The starting design is an antibody Fv modelled against subunit F of a bacterial V-type ATP synthase.

Target sequence: MKIFCISDNIDTNIGLRLAGVDGIVVHEREEVLKAIEEARKDKELGILIITRKLAQLVPEVIDELKLSASLPLVVEIPDRHLKKDEDNDYITRYVRDSIGIKV

Starting design: VH: EVQLVQSGAEVKKPGESLKISCKGSGYTFTDHAIGWVRQMPGKGLEWMGIIYVREDIKRYSPSFQGQVTISADKSITTAYLQWSSLKASDTAMYYCARAEDGRNYDYWGQGTLVTVSS VL: DIVMTQTPLSSPVTLGQPASISCRSSQSLTYRFGYTFLSWLQQRPGQPPRLLIYDGSNRFSGVPDRFSGSGAGTDFTLKISRVEAEDVGVYYCMQTLQSPRTFGGGTKVEIK

Predicted starting complex, target first:
């Protein structure tokens, strides 16, 4: 199962890359739209991970993807600053626990 | 208290280089972006660009792309706006502002007046 | 680029009376379940801009409750319920939906 992460900070990206999850760091709505469009072209992609801040930049597209019967499955993860102990291991554990994937 | 303190006023001649600064304090500098806004004398506000400090990612307005360079130094919590060759039309007030999530421009520097004349 | 149009250009107001400033965008700044991508800024004479309203209707910390923002789609309004002398200045709307960020042309509020 192929997984790709769209995040708004380098620490989340690095943490997930260390766990074997490929991704990109973007900040602007148009960048998020482009990244999602490119992800939708990848027929092998099963899970698209996105940070909550970025999901809120493109709510109409996220809503469409979540209602779609087709892959990828969209998973929103917390922003780095939601928890006091914001290290790379926290985000990796969150992903592992949320989607049940050994990474 | 969040503060953005900008470097002092500058009087320059056309063709000279310039680098003005914006020092942030009272918050974790890498957690927020810094935007730059121009205000020509008697005119409104113009967005020049933004730097996402943690990732060192810069975005420019098309009107300013290639005209200025935005940068930051995390070790001294300072953002910069830089010209390699000033023009008289660069005479303006320049503001830096902190951007929450790249959107909410919540705290503003006091401004740096740049005057370019022969 | 998203064009932001403010009206009026100037709003002379009697002290203690309300003021209303309109901002219209060239495309929608609101989406269901998302941000409202509009901010209001105040610039008093000789001062830098300051944030008044973010996400369409939320007052920033320290902003008096006489300031309120409303609107949806392409039409937004800033209201000052009772204009005080310290409210003199230029007010800008700013879209935060996409790059480049763009401002309205400004509305000057002054006491007549």
């Amino acid at each position: 199962m192929k997984i790709f992460c769209i995040s708004d900070n380098i620490d989340t990206n690095i943490g997930l890359r260390l766990a074997g999850v490929d991704g990109i760091v973007v900040h602007e709505r148009e960048e998020v739209l482009k990244a999602i469009e490119e992800a939708r072209k990848d027929k092998e992609l099963g899970i698209l991970i996105i940070t909550r801040k970025l999901a809120q930049l493109v709510p109409e597209v996220i809503d469409e993807l979540k209602l779609s019967a087709s892959l990828p499955l969209v998973v929103e993860i917390p922003d780095r600053h939601l928890k006091k102990d914001e290290d790379n291991d926290y985000i990796t554990r969150y992903v592992r626990d949320s989607i049940g994937i050994k990474v | 208290e969040v503060q953005l303190v900008q470097s002092g006023a500058e009087v320059k001649k056309p063709g000279e280089s310039l680098k003005i600064s914006c020092k942030g304090s009272g918050y974790t500098f890498t957690d927020h972006a810094i935007g730059w806004v121009r205000q020509m004398p008697g005119k409104g506000l113009e967005w020049m660009g933004i730097i996402y400090v943690r990732e060192d990612i810069k975005r420019y307005s098309p009107s300013f792309q290639g005209q200025v360079t935005i940068s930051a130094d995390k070790s001294i919590t300072t953002a910069y706006l830089q010209w390699s060759s000033l023009k008289a039309s660069d005479t303006a007030m320049y503001y830096c502002a902190r951007a929450e999530d790249g959107r909410n421009y919540d705290y503003w520097g006091q401004g740096t007046l740049v005057t370019v004349s022969s | 680029d998203i064009v932001m149009t403010q009206t009026p250009l100037s709003s002379p107001v009697t002290l203690g009376q309300p003021a209303s400033i309109s901002c219209r965008s060239s495309q929608s700044l609101t989406y269901r379940f998302g941000y409202t991508f509009l901010s209001w800024l105040q610039q008093r004479p000789g001062q830098p801009p300051r944030l008044l309203i973010y996400d369409g209707s939320n007052r920033f910390s320290g902003v008096p409750d006489r300031f309120s923002g409303s609107g949806a789609g392409t039409d937004f309004t800033l209201k000052i319920s009772r204009v005080e002398a310290e409210d003199v200045g230029v007010y800008y709307c700013m879209q935060t939906l996409q790059s480049p960020r763009t401002f309205g042309g400004g509305t000057k509020v002054e006491i007549k």

All structures and outcomes here are computed predictions, untested by experiment. Binder residues carry H: or L: for the heavy or light chain, target residues have no prefix, and numbering is sequential along each chain.

In CDR-H2, H:Tyr52 lies against His27 and Glu28, H:Arg54 pairs with Asp11, H:Glu55 hydrogen-bonds to His27 and the Ile10 backbone, and H:Arg59 pairs with Glu31. From CDR-H3, H:Asp101 forms a salt bridge with Lys53. The CDR-L1 aromatics L:Tyr31, L:Tyr35 and L:Phe37 cover a helical surface that includes Arg29, Gln56 and Leu57. In CDR-L3, L:Leu97 meets Arg29 and L:Arg101 pairs with Glu28.

Would a design with H:R59I, L:Y31R and L:R101T lose grip on the target?

Yes, its predicted grip loosens sharply, and it has no reliable pose. The swaps remove salt bridges to Glu31 and Glu28 and put a positive charge where L:Tyr31 hydrogen-bonds to Arg29. Any of these could hurt. The start remains the baseline, the best design so far.

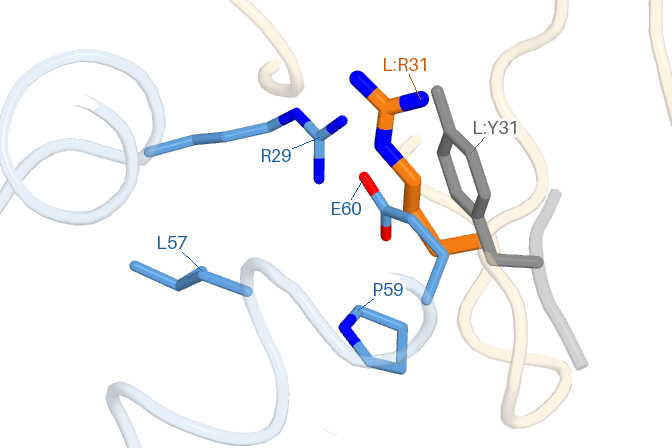
L:Y31R overlaid on the baseline pose near Arg29, Leu57, Pro59 and Glu60, with the old side chain gray, the new one orange and target residues blue. Dashes in these pictures mark polar contacts in a single prediction; the text counts only contacts that most of the models share.

Would H:E55L, H:R103L and L:Y35L be worth keeping?

No, predicted binding declines steeply, with no dependable placement. Leucine cannot make the hydrogen bonds of H:Glu55, and it replaces the L:Tyr35 ring that rests on Gln56 and Leu57. H:Arg103, in CDR-H3, only grazes Leu57 in the baseline.

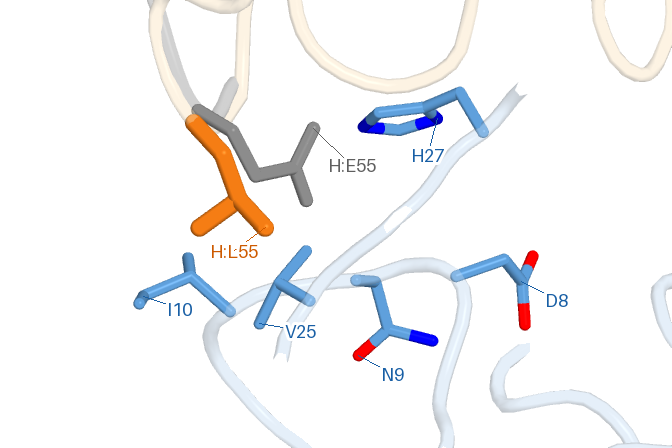
H:E55L overlaid on the baseline pose near Asn9, Ile10, Val25 and His27.

Is a design with H:D31T, H:I50R and H:E55S a poorer binder than the baseline?

Yes, it is predicted to be far poorer, and its pose is uncertain. Serine may be too short to span Ile10 and His27 as glutamate does. H:Asp31 and H:Ile50 only brush His81 and Glu28 respectively, though their replacements could also contribute.

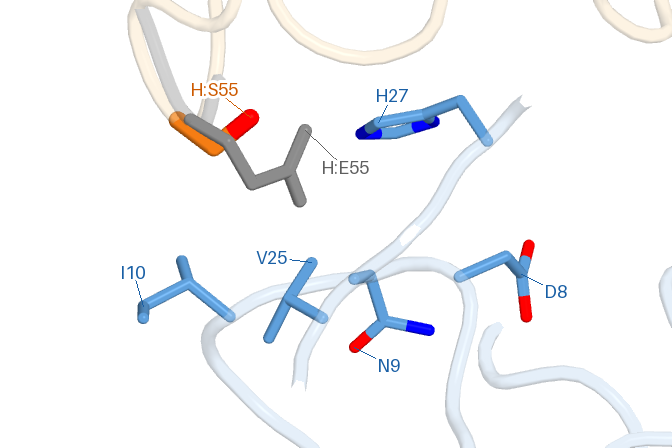
H:E55S overlaid on the baseline pose near Asn9, Ile10, Val25 and His27.

Is L:L97G better, worse or a tie?

Much worse, by prediction, with no convincing pose. Glycine removes the side chain lying against Arg29 and may also make CDR-L3 too flexible.

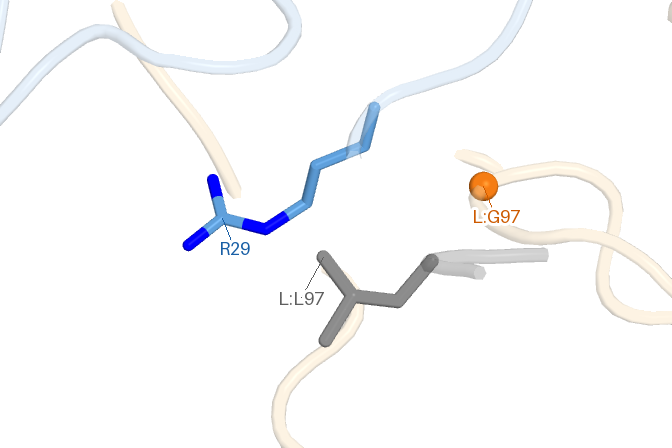
L:L97G beside Arg29.

Are H:R103M and L:Y35S a gain, a loss or a wash?

A large predicted loss, leaving the pose unresolved. Serine is probably unable to cover Gln56 and Leu57 as tyrosine does, while methionine removes a charge at the edge of Leu57. Their effects cannot be separated.

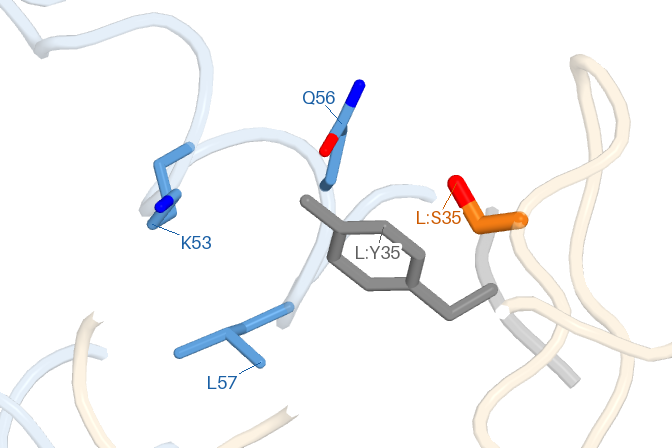
L:Y35S beside Lys53, Gln56 and Leu57.

Do H:E55I, H:A99S and L:Y35N weaken the interaction?

Yes, the modelled interaction weakens greatly, and no clear pose emerges. Isoleucine offers no hydrogen-bond acceptor to His27 or the Ile10 backbone, and asparagine lacks tyrosine's broad face. H:Ala99, in CDR-H3, has no consistent target contact to lose.

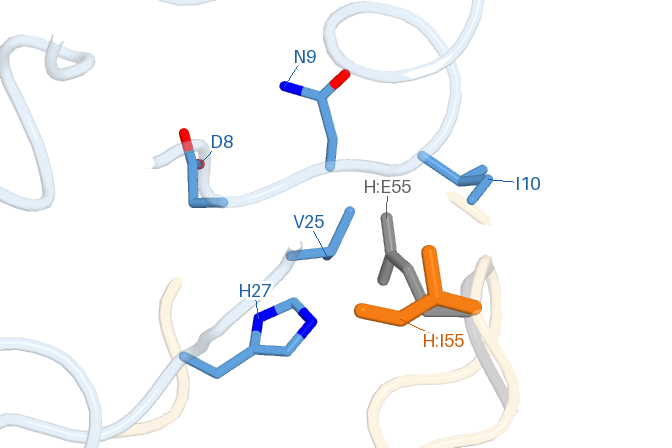
H:E55I overlaid on the baseline pose near Asn9, Ile10, Val25 and His27.

Would H:Y52T loosen the binder's grip?

Yes, the expected grip is far looser, with no trustworthy placement. Threonine keeps a hydroxyl but probably cannot reach Glu28 with it or replace the ring against His27.

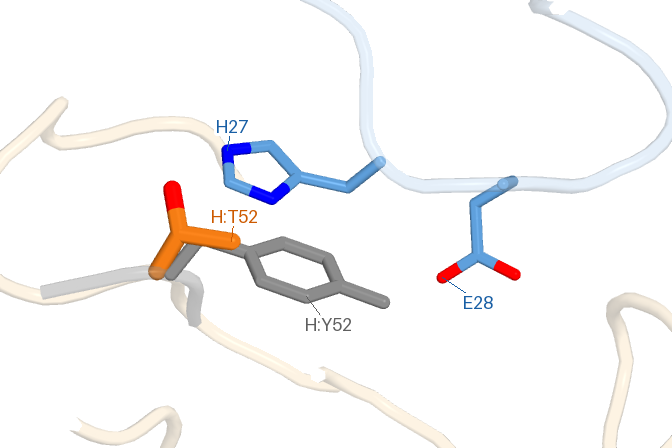
H:Y52T overlaid on the baseline pose near His27 and Glu28.

If H:G102Q and L:F33G were adopted, would they be worth keeping?

Yes, predicted binding improves. In CDR-H3, H:Gln102 settles against Glu28 and Leu57, where glycine makes no lasting contact. In CDR-L1, L:Phe33 only skims Pro59, and its replacement stays peripheral. H:Arg54 also gains contact with Asn9. Glutamine filling a gap is a plausible explanation, but neither swap is tested alone. Both enter the baseline.

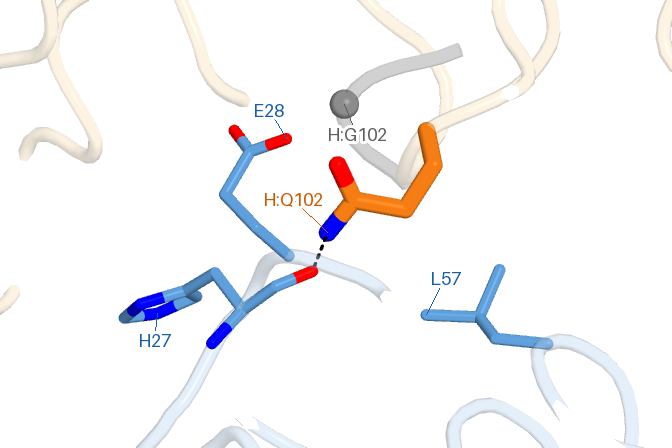
H:G102Q beside His27, Glu28 and Leu57.

Do H:I50L, L:Y35A and L:S99R make a poorer binder than this baseline?

No, they make a better predicted binder. In CDR-L3, L:Arg99 forms a salt bridge with Glu28, which serine hardly reaches. L:Ala35 rests on Pro59 but gives up tyrosine's hydrogen bond to Gln56, and H:Leu50 stays as marginal as isoleucine.

Elsewhere, H:Arg103 bonds to Gln56 and L:Phe37 meets Arg29, while L:Leu97 eases off Arg29, L:Tyr31 leaves Pro59 and H:Asp101 loses its bridge to Lys53. The new charge pair may outweigh these losses. All three swaps carry forward.

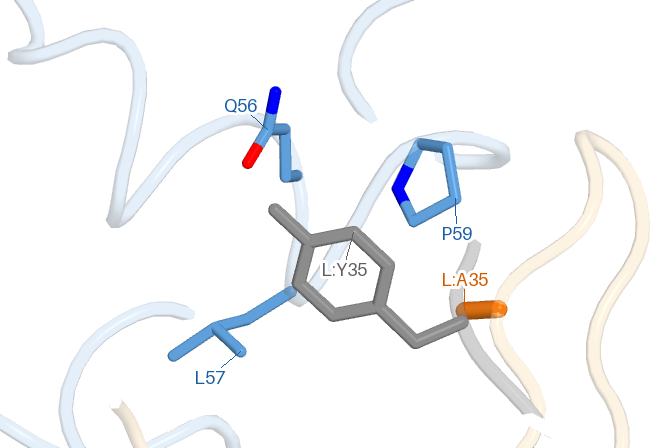
L:Y35A near Gln56, Leu57 and Pro59, with the old binder overlaid on the new pose.

Do H:E55K, L:G34I and L:F37V come out better, worse or tied?

Far worse in the prediction, without a settled pose. Lysine reverses the charge of a residue bonded to Ile10 and His27, and valine removes the ring covering Arg29 and Leu57. Isoleucine adds bulk where L:Gly34 just brushes Pro59.

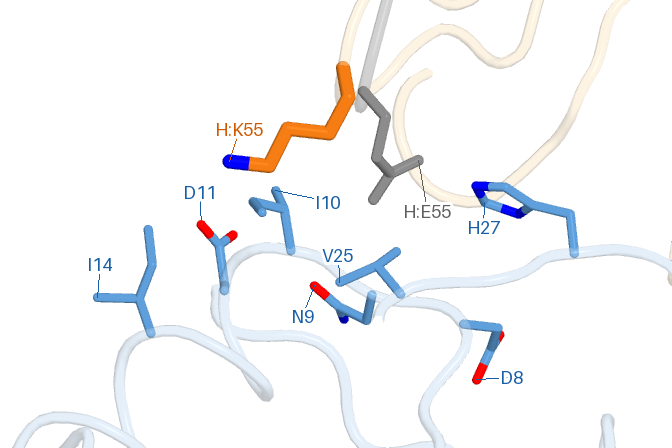
H:E55K overlaid on the baseline pose near Ile10, Asp11, Val25 and His27.

Gain, loss or wash for H:L50I, H:R54K and L:Y31E?

A heavy computed loss, with the placement in doubt. Lysine keeps the charge of H:Arg54 but may not reproduce its fit against Asn9, Ile10 and Asp11. Glutamate replaces a ring lying on Arg29 and Glu60, and Glu60 might repel it. H:L50I restores the starting residue near Glu28.

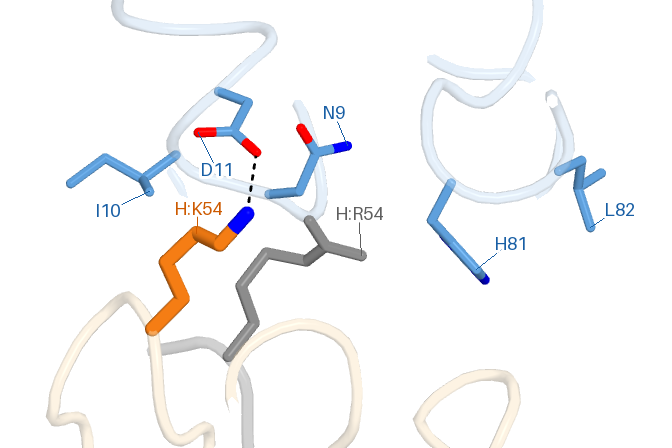
H:R54K beside Asn9, Ile10, Asp11, His81 and Leu82.

Is the interaction weaker with H:Q102F and H:R103G?

Yes, it is predicted to be much weaker, and no firm pose results. In the baseline, H:Gln102 hydrogen-bonds to the Arg29 backbone and H:Arg103 to Gln56, and both touch Leu57. Neither replacement has a side chain that can supply those bonds.

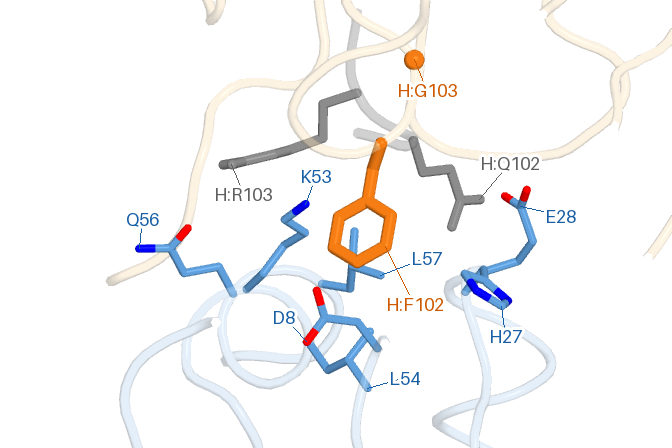
H:Q102F and H:R103G near Glu28, Lys53, Gln56 and Leu57.

Would a design with H:Y52W and L:L97G lose grip?

Yes, its modelled grip loosens greatly. Tryptophan still lies against His27 but loses tyrosine's packing and hydrogen bond with Glu28, and H:Arg54 slips off Asn9. L:Gly97, like the leucine, only grazes Arg29, but this swap is costly alone in the starting design and may share responsibility.

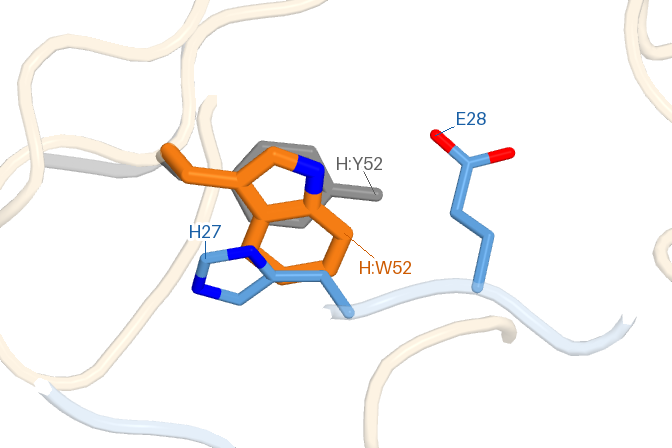
H:Y52W beside His27 and Glu28.

Is H:Y52L worth adopting?

No, expected binding falls sharply, and the pose becomes unreliable. Leucine offers hydrophobic bulk without a flat ring for His27 or a hydroxyl for Glu28, which suggests that bulk alone is insufficient here.

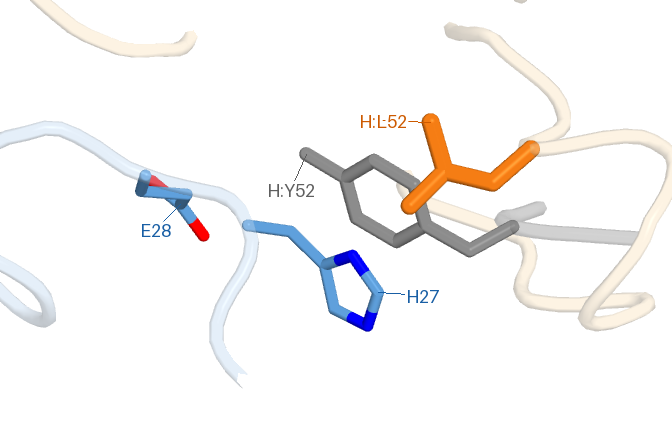
H:Y52L beside His27 and Glu28.

Is the L:A35Y design a poorer binder than the baseline?

No, it is predicted to be better. Where alanine touches Pro59, the restored tyrosine covers Gln56 and Leu57 and hydrogen-bonds to Gln56. H:Asp101 regains its bridge to Lys53, and L:Arg99 adds one to Glu31. In exchange, H:Arg103 loses its bond to Gln56, H:Tyr52 its packing on Glu28 and H:Gln102 its packing on Leu57. The earlier design with alanine therefore probably improves despite that swap. Tyrosine joins the baseline.

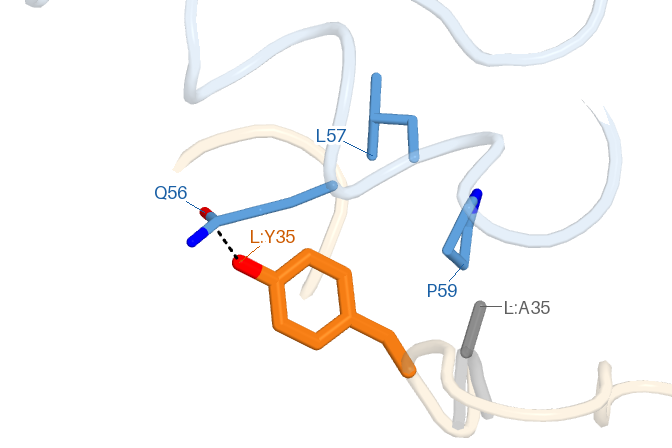
L:A35Y beside Gln56, Leu57 and Pro59.

Better, worse or a tie for H:Q102G, L:Y35N and L:R99S?

Much worse, as modelled. Glycine gives up the hold on Glu28 and the Arg29 backbone, asparagine scarcely reaches Gln56, and serine drops the bridges to Glu28 and Glu31. H:Arg54 also leaves Asn9. Renewed contacts from H:Arg59 to Glu31, H:Arg103 to Leu57 and L:Leu97 to Arg29 apparently cannot compensate.

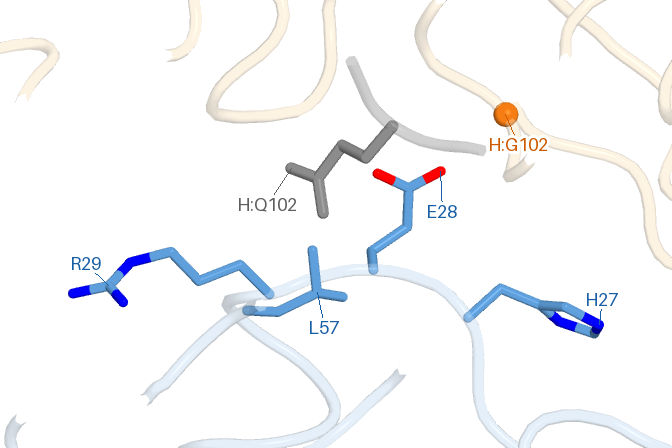
H:Q102G beside His27, Glu28, Arg29 and Leu57.

Do H:E55I, H:Q102G and L:Y31E add up to a gain, a loss or a wash?

A large predicted loss, with no credible pose. The heavy-chain swaps remove side chains that bond to the backbone at Ile10 and Arg29. Glutamate might pair with Arg29 in place of the L:Tyr31 ring, but any such benefit fails to rescue the design.

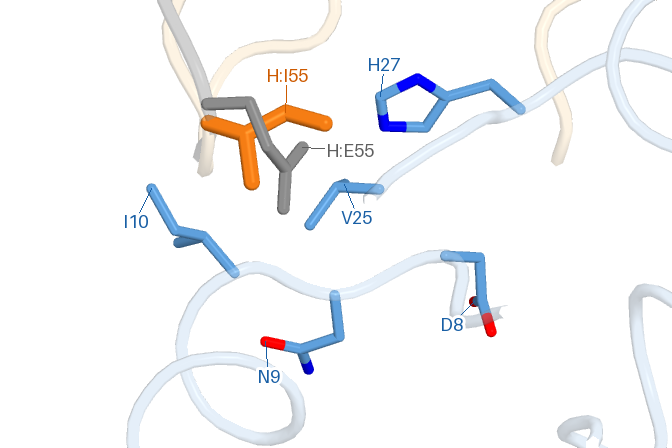
H:E55I overlaid on the baseline pose near Asn9, Ile10, Val25 and His27.

Which design is best overall?

It is the one produced by L:A35Y, which differs from the start by H:I50L, H:G102Q, L:F33G and L:S99R. It is predicted to bind far better than the start, with moderate confidence in its interface.

Its sequence: VH: EVQLVQSGAEVKKPGESLKISCKGSGYTFTDHAIGWVRQMPGKGLEWMGLIYVREDIKRYSPSFQGQVTISADKSITTAYLQWSSLKASDTAMYYCARAEDQRNYDYWGQGTLVTVSS VL: DIVMTQTPLSSPVTLGQPASISCRSSQSLTYRGGYTFLSWLQQRPGQPPRLLIYDGSNRFSGVPDRFSGSGAGTDFTLKISRVEAEDVGVYYCMQTLQRPRTFGGGTKVEIK

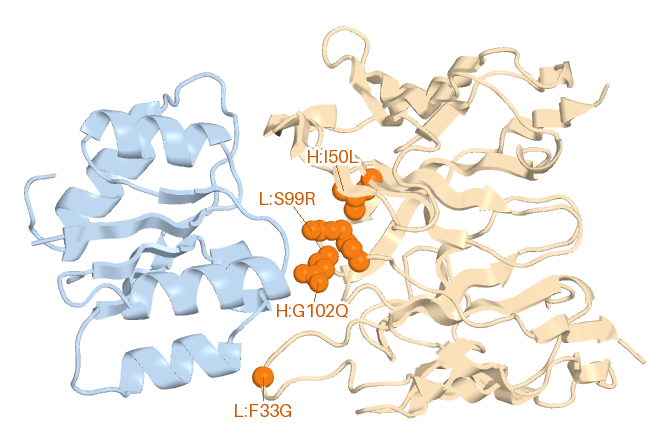
The whole final complex, with the target pale blue, the binder pale orange and side chains that differ from the start as orange spheres.

What does this target want from a binder?

The predictions favor polar partners around His27 to Glu31: tyrosine at H:52, glutamine at H:102, and arginines at L:99 and L:101 facing the glutamates. Near Ile10, they favor arginine at H:54 and glutamate at H:55, which can accept a backbone hydrogen bond. The helical surface of Arg29, Gln56 and Leu57 suits aromatics at L:31, L:35 and L:37, with aspartate at H:101 for Lys53.

The tyrosines at H:52 and L:35 are supported by single swaps, while the other preferences rest on grouped swaps or contacts alone. The predictions argue against replacing those tyrosines or putting glycine at L:97. Less directly, they also disfavor a charge at L:31 and a hydrophobic, short or positive side chain at H:55.